# Side-chain changes in a nanobody designed against UPF0301 protein DCY57_09190

The target is UPF0301 protein DCY57_09190 from Bacteroidota.

Target sequence: MIKDHLQLKAGALLISPPMQWDPNFRRTVVFLCEHSDSGSFGLILNRPLSLVMEQVFEDMEGFGEEIRWGGPVQPETLHFLHRIPEIITGGDEVLPGIFWGGDFEMLKAGVRTKQVHSEDVRFFLGYSGWSTGQLSGEIEEGGWIVSESNPHTIFETSESALWRESLLQKGGSYAVLANFPDHPTLN

Starting nanobody, numbered sequentially along the chain: QVQLVESGGGSVQAGGSLRLSCAASGQTSRILKLGWFRQAPGKEREGVAALRTSDGSTYYADSVKGRFTVSLDNAKNTVYLQMNSLKPEDTALYYCAATATVLVQGTPVDVYLYWGQGTQVTVSA

Structure prediction before any mutation:
């Protein structure tokens, strides 16, 4: 098993290895919004729910940004990431250019005035949670590959390509893993 | 979690009638509103009819008022859409949807969160 030297912290990506068997996390990339002594909070970036914001929120007509499944915890709680703090205030800057949450009424107003675009925000129902020590233990057992994040990965990389491209970006022996087939009998 | 399954779609001549059914299962006791939506090819999805579960109030799009009736059978957890005097313009994929309360930054918002897969209605001239 390949050990990752990157320190675990908020803003990291957690990439599931090809041999991940948990159906919640198979072929997933998780953005870590919070990591502290009390636990960790993450959002799965690449599990779409086949729902769009205008379909779900009546006051967002014309805004067809997808809603993603952020994880199994609190599945009727909406979270969002954005890169437009000049329009949406009140959120937490997890990394330079990546904000978690903020004033949802400002977001909706920005949609109405066409200042907020689909590429500027990402929406999630539910989240992925870890208790104290749990995530570090899962990493030590090879359950997650830890990588750096950036705004391009969050807001521009397509969901269908994200897992493979995240492994390629990490490089080295991890780039070899990007070619593993998605069919369980081909390992 | 709520699952919705539509049925009753089909082909009918203009002036005819169809009755759509939407069976709800799962955590149905919290549903505040059930709605019918439709989408024709190349067009945006539009609301057709809705029913509030607390008092039975109904709402209709102007294009279907007087022709369509939405109703709820609480014993079967099934909402119906009775469609009379059908027109070719009513041809679309019809969806059932149910509301849930979603928390956004701790604030509850009622939204159409649960959707069925749809049932096709085709009205020939």
């Amino acid at each position: 098993m390949i050990k990752d030297h990157l320190q675990l912290k908020a803003g990291a990506l957690l990439i599931s290895p090809p041999m991940q068997w948990d159906p919640n996390f198979r072929r997933t990339v998780v953005f870590l919004c919070e990591h502290s002594d009390s636990g960790s909070f993450g959002l799965i970036l690449n599990r779409p729910l086949s729902l769009v914001m205008e379909q779900v929120f009546e006051d967002m007509e014309g805004f067809g940004e997808e809603i993603r499944w952020g994880g199994p915890v609190q599945p009727e709680t909406l979270h969002f990431l954005h890169r437009i703090p000049e329009i949406i205030t009140g959120g937490d800057e997890v990394l330079p250019g990546i904000f978690w949450g903020g004033d949802f009424e400002m977001l909706k107003a920005g949609v109405r005035t066409k200042q907020v675009h689909s590429e500027d925000v990402r929406f999630f129902l539910g989240y992925s949670g870890w208790s104290t020590g749990q995530l570090s233990g899962e990493i030590e057992e090879g359950g997650w590959i830890v990588s750096e994040s950036n705004p391009h990965t969050i807001f521009e990389t397509s969901e269908s390509a994200l897992w493979r491209e995240s492994l390629l970006q990490k490089g080295g022996s991890y780039a070899v893993l990007a070619n593993f087939p998605d069919h369980p009998t081909l390992n | 979690q709520v699952q919705l399954v539509e049925s009753g779609g089909g082909s009918v001549q203009a002036g005819g009638s169809l009755r759509l059914s939407c069976a709800a299962s799962g955590q149905t006791s919290r549903i505040l509103k059930l709605g019918w939506f439709r989408q024709a090819p190349g067009k945006e999805r539009e609301g057709v009819a809705a029913l509030r579960t607390s008092d039975g109030s109904t709402y209709y799009a102007d294009s279907v008022k007087g022709r369509f009736t939405v109703s709820l059978d609480n014993a079967k957890n099934t909402v119906y859409l009775q469609m009379n005097s059908l027109k070719p313009e009513d041809t679309a994929l019809y969806y059932c949807a149910a509301t849930a309360t979603v928390l956004v930054q701790g604030t509850p918002v009622d939204v159409y969160l649960y959707w069925g897969q749809g049932t096709q209605v085709t009205v020939s001239a």

All structures and binding effects described here are computed predictions, not experimental measurements.

## 1. Leu103Ile/Val104Ala

In the binder's CDR3, Leu103 forms backbone hydrogen bonds with target Glu76 and Leu78 and touches Thr77, while Val104 packs against target Phe57, Leu78 and Phe104. With both replaced, predicted affinity is much lower. Ile103 keeps its contacts and binder Gln105 reaches target Phe80, but Ala104 loses Phe57. Alanine may underfill this hydrophobic patch, although either change could be responsible.

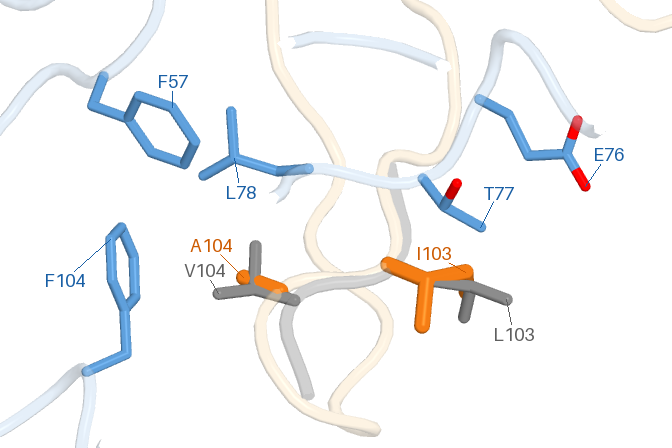
Leu103Ile/Val104Ala near target Phe57, Leu78 and Phe104, with old side chains gray, new ones orange and target residues blue. Only one of the repeated predictions is pictured each time, with dashes for its possible hydrogen bonds; only those that persist from model to model count as bonds in the text.

## 2. Tyr112Trp

Tyr112 in CDR3 pairs its backbone with target Val56 and rests against Glu58. Tryptophan gives higher predicted affinity and is carried forward. It keeps both contacts and adds a hydrogen bond to Glu58, plausibly through its indole NH, which may explain the gain. Binder Val104 loses contact with target Phe57.

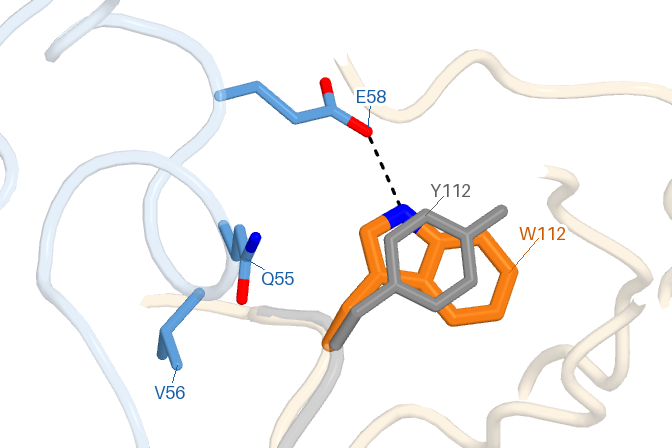
Tyr112Trp beside target Val56 and Glu58.

## 3. Val102Ser/Val109Tyr/Leu113Phe

In CDR3, Val102 touches target Glu76, Thr77 and Leu78, Val109 touches Phe57, and Leu113 touches Leu125. Together the changes are expected to hurt greatly. No reliable binding arrangement emerges, so the contacts cannot explain the loss.

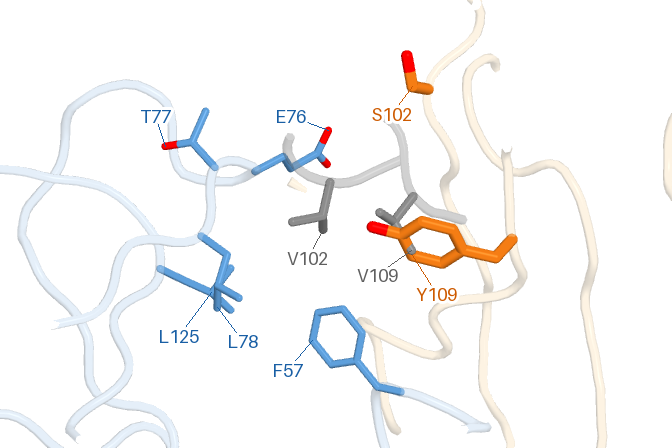
Val102Ser and Val109Tyr, overlaid on the earlier design's pose, near target Phe57 and Leu78.

## 4. Leu103Pro

Binder Leu103 makes backbone hydrogen bonds to target Glu76 and Leu78. Predicted affinity is lower with proline. The Leu78 bond and packing against Thr77 survive, but the Glu76 bond disappears, probably because proline has no backbone NH to donate. Binder Gln105 also loses a hydrogen bond to the backbone of target Gly102.

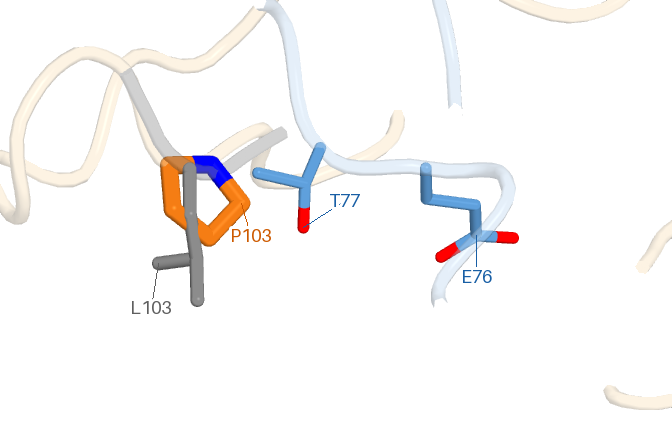
Leu103Pro beside target Glu76 and Thr77.

## 5. Leu103Ala

The same leucine, whose only packing partner is target Thr77, is shortened to alanine. Predicted affinity is essentially unchanged, and leucine stays. Ala103 retains both backbone bonds and the Thr77 contact, suggesting that side-chain bulk matters little here. Binder Gln105 again loses its bond, so that loss alone is unlikely to explain the proline result.

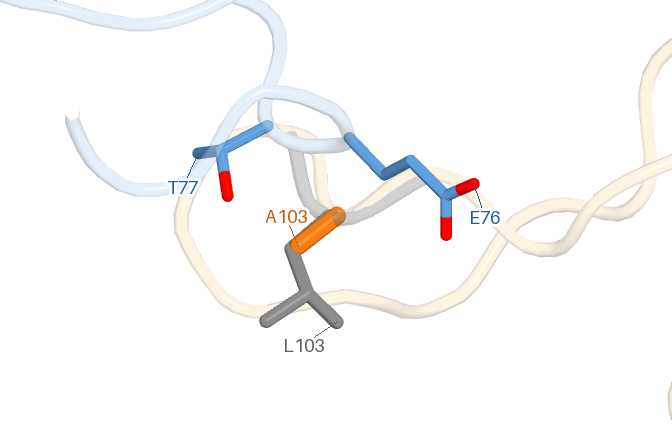
Leu103Ala beside target Glu76 and Thr77.

## 6. Asp110Glu/Val111Ala

Within CDR3, Asp110 has no persistent target contact, and Val111 packs against target Val56 and Phe57. The pair is expected to help and joins Trp112 in the best design so far. Glu110 likewise has no stable partner, Ala111 keeps both contacts, and binder Trp112 now also packs against Val56. A smaller residue at 111 may let the loop settle better, though its effect is not separated from that of Glu110.

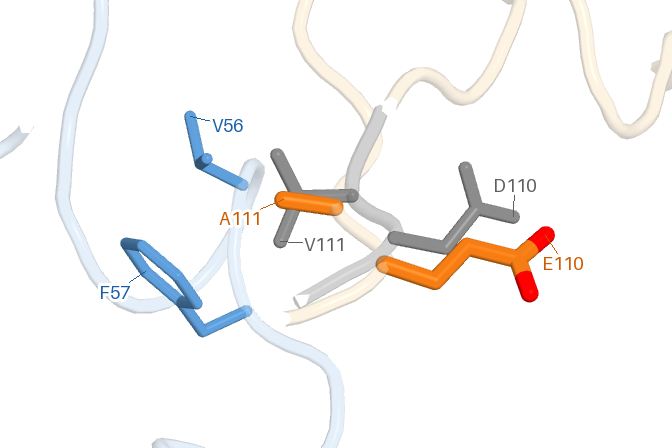
Asp110Glu/Val111Ala near target Val56 and Phe57.

## 7. Ala111Val/Trp112Tyr

These changes restore two starting residues where Ala111 touches target Val56 and Phe57, and Trp112 engages Val56 and Glu58. Predicted affinity is far lower. Val111 has the same partners, but Tyr112 loses the Glu58 hydrogen bond and the Val56 packing. New contacts from binder Arg45 and Val104 apparently do not compensate, and Glu110 is not enough to preserve the earlier gains.

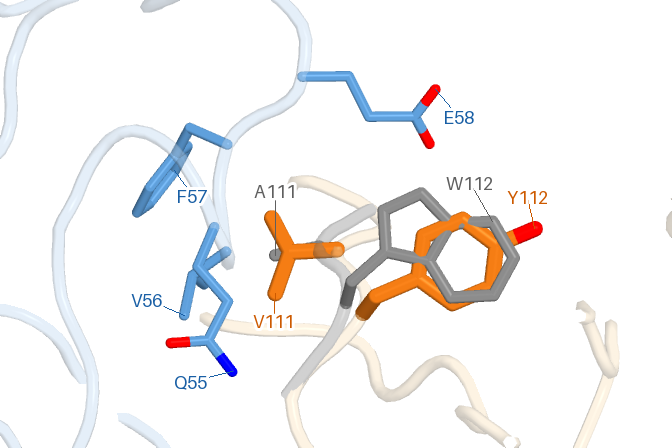
Ala111Val/Trp112Tyr beside target Val56, Phe57 and Glu58.

## 8. Leu103Met

Methionine replaces the binder leucine that lies along target Glu76, Thr77 and Leu78. It is expected to make little difference and is not adopted. Every contact persists, again consistent with a position that works mainly through its backbone.

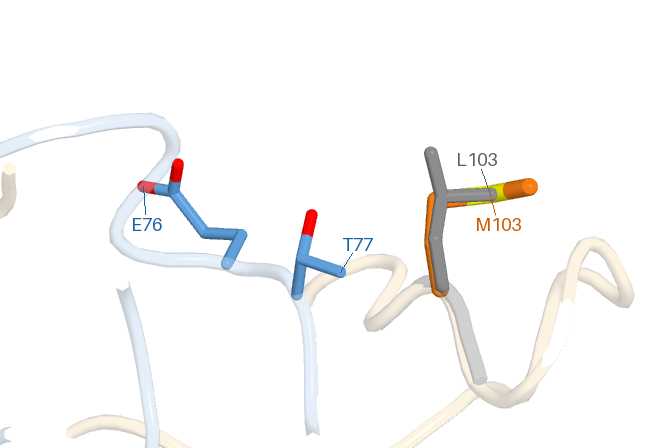
Leu103Met beside target Glu76 and Thr77.

## 9. Thr101Arg/Val104Leu/Leu113His

In CDR3, Thr101 grazes target Glu76, Val104 packs against Leu78 and Phe104, and Leu113 against Glu76 and Leu125. Much lower affinity is predicted for this candidate. Its placement on the target is too uncertain to assign contacts or single out a cause.

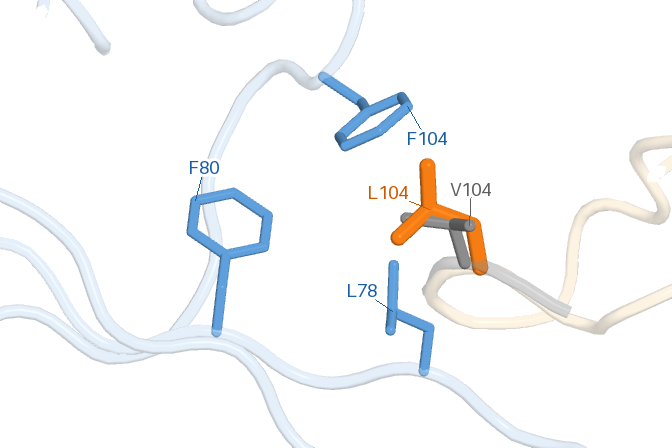
Val104Leu near target Leu78, Phe80 and Phe104.

## 10. Arg30His/Val104Met/Gln105Asn

Arg30 in CDR1 forms a salt bridge with target Glu76. Binder Val104 sits against target Leu78 and Phe104, while binder Gln105 touches Gly101 and bonds to the Gly102 backbone. The combination is expected to hurt severely. His30 makes no lasting contact, Met104 keeps valine's partners, and Asn105 keeps the bond but loses Gly101. Losing the charge pair and glutamine's reach may both contribute.

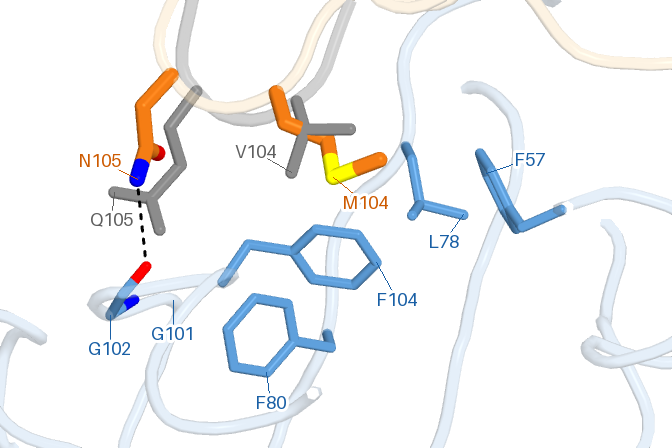
Val104Met and Gln105Asn near target Leu78, Gly101, Gly102 and Phe104.

## 11. Val104Phe/Leu113Arg

Binder Val104 contacts target Leu78 and Phe104, and binder Leu113 contacts Glu76 and Leu125. Predicted affinity is again much lower. The new phenylalanine additionally reaches target Phe80 and Leu107, but Arg113 loses Glu76 despite its opposite charge, as does binder Tyr114. Crowding at 104 or disruption around Glu76 could outweigh the extra packing.

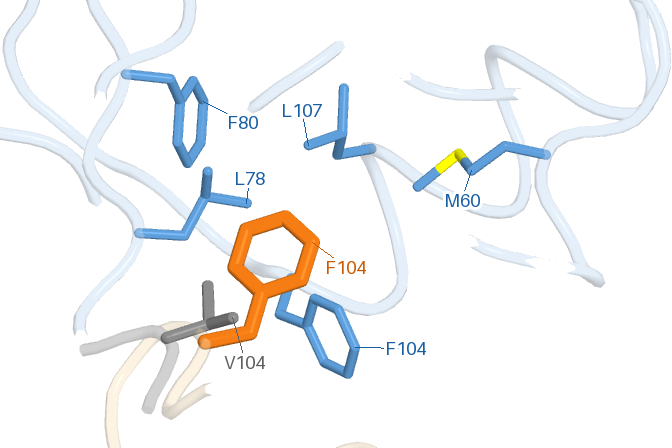
Val104Phe among target Leu78, Phe80, Phe104 and Leu107.

## 12. Leu103Ile/Val109Thr/Tyr114Arg

In CDR3, Leu103 pairs with the target backbone, Val109 touches target Phe57, and Tyr114 hydrogen-bonds to target Glu76. This candidate has lower predicted affinity. Ile103 and Thr109 retain their contacts, and Arg114 forms a salt bridge with Glu76, which binder Leu113 no longer touches. Polar threonine may suit Phe57 less well, but the contacts offer no clear cause.

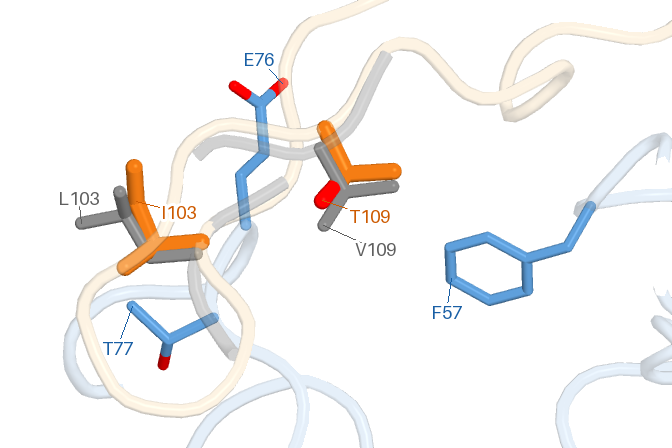
Leu103Ile and Val109Thr near target Phe57, Glu76 and Thr77.

## 13. Leu113Ile

Binder Leu113 packs against target Glu76 and Leu125. Isoleucine leaves predicted affinity about the same, so leucine remains. Ile113 keeps Glu76 and loses Leu125, while binder Val102 gains target Thr77. The site appears to tolerate a reshaped aliphatic side chain.

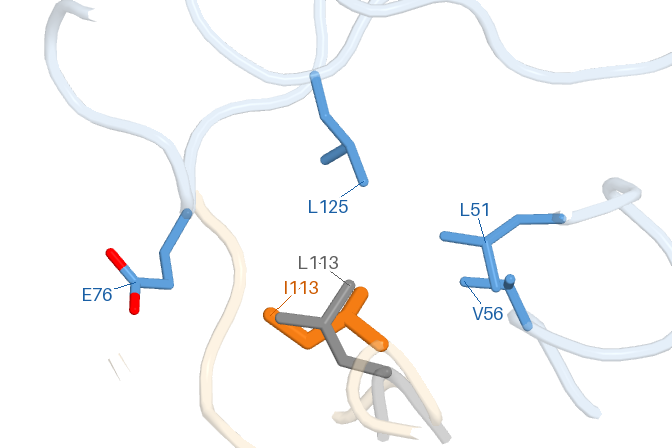
Leu113Ile near target Glu76 and Leu125.

## 14. Ala111Phe

Binder Ala111 lies against target Val56 and Phe57. Phenylalanine is expected to hurt. The ring additionally reaches target Met53 and Leu78, but target Glu58 loses its salt bridge with binder Lys33 and both its hydrogen bond and packing with binder Trp112. The bulk probably displaces neighboring interactions worth more than those it adds.

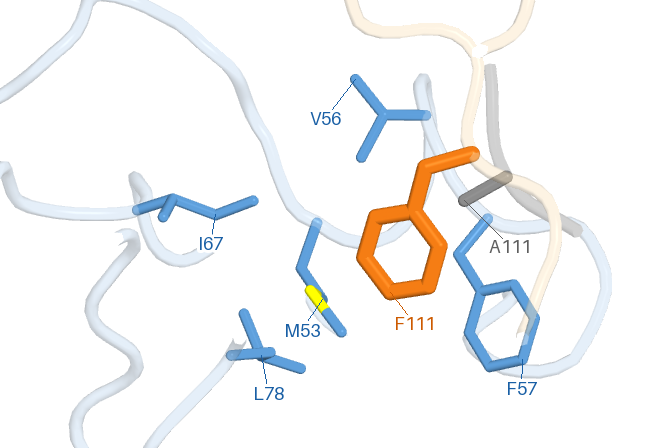
Ala111Phe among target Met53, Val56, Phe57 and Leu78.

## 15. Lys33Arg/Leu103Pro/Val109Tyr

Lys33 in CDR1 forms a salt bridge with target Glu58, binder Leu103 bonds to the backbone of Glu76 and Leu78, and binder Val109 touches Phe57. Predicted affinity is higher, and all three changes are kept. Arg33 preserves the salt bridge. Tyr109 spans target Phe57 and Phe104 and hydrogen-bonds to Glu105, while binder Val104 gains target Phe80. Pro103 packs against Glu76, but both it and binder Tyr114 lose their bonds to that residue.

Tyrosine's aromatic and polar contacts may offset proline's earlier cost. However, Tyr109 also appears in the poorly placed candidate 3, so credit belongs to the combination.

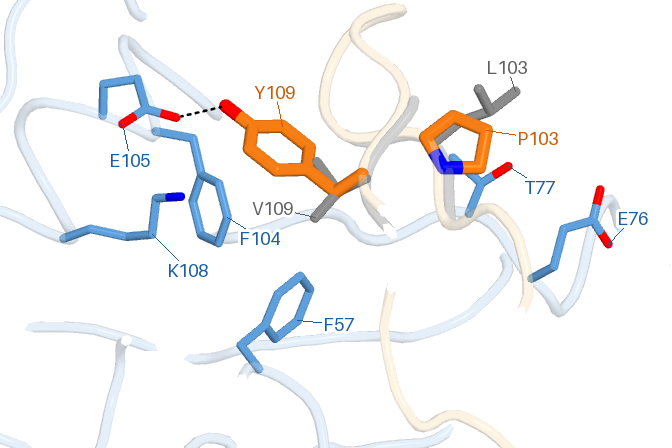
Leu103Pro and Val109Tyr near target Phe57, Glu76, Phe104 and Glu105.

## 16. Thr101Arg/Val102Asn/Tyr109Ile

Binder Thr101 and Val102 only brush the target around Glu76, whereas Tyr109 engages target Phe57, Phe104 and Glu105. These changes are expected to hurt substantially and are not kept. Isoleucine cannot supply tyrosine's hydrogen bond, but without a dependable model of the complex the cause remains open.

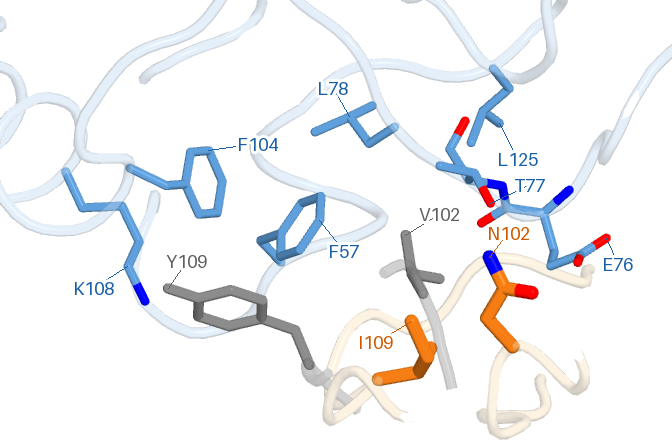
Val102Asn and Tyr109Ile, overlaid on the earlier design's pose, near target Phe57, Leu78 and Phe104.

## Final design and target preferences

Candidate 15 is the best overall, carrying Lys33Arg/Leu103Pro/Val109Tyr/Asp110Glu/Val111Ala/Tyr112Trp. Its interface is confidently modelled, and its predicted affinity is much higher than that of the starting nanobody.

Final sequence: QVQLVESGGGSVQAGGSLRLSCAASGQTSRILRLGWFRQAPGKEREGVAALRTSDGSTYYADSVKGRFTVSLDNAKNTVYLQMNSLKPEDTALYYCAATATVPVQGTPYEAWLYWGQGTQVTVSA

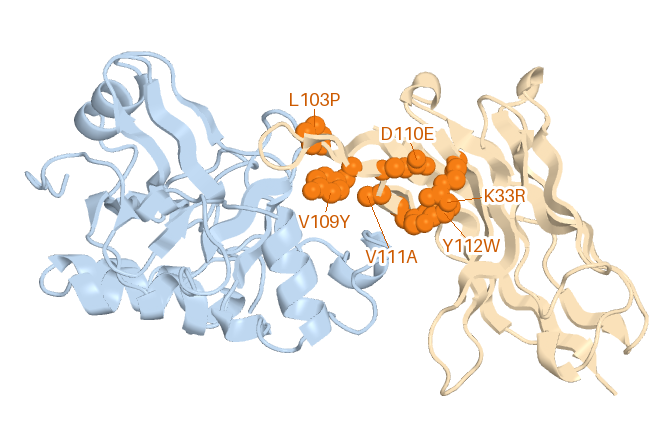
The final complex, with the target pale blue, the binder pale orange and side chains that differ from the start as orange spheres.

The predictions favor a CDR3 that pairs its backbone with target Val56 and Leu78 and covers the hydrophobic surface around target Phe57 and Phe104. On the binder, they favor tryptophan at 112 and a positive residue at 33, both engaging target Glu58, with small alanine at 111. Tyrosine at 109, reaching target Glu105, is favored in combination with Arg33 and Pro103. Binder position 103 otherwise accepts leucine, alanine or methionine, and 113 accepts leucine or isoleucine.

The predictions also support keeping binder Val104 against target Leu78, Phe80 and Phe104, and Gln105 against target Gly102, though neither is changed in isolation. They disfavor phenylalanine at 111 and proline at 103 on its own. Every combination that replaces Val104, or introduces Arg101 or a polar residue at 102, is predicted to bind far more weakly. Added contacts are not expected to help when they come at the expense of the interactions around target Glu58.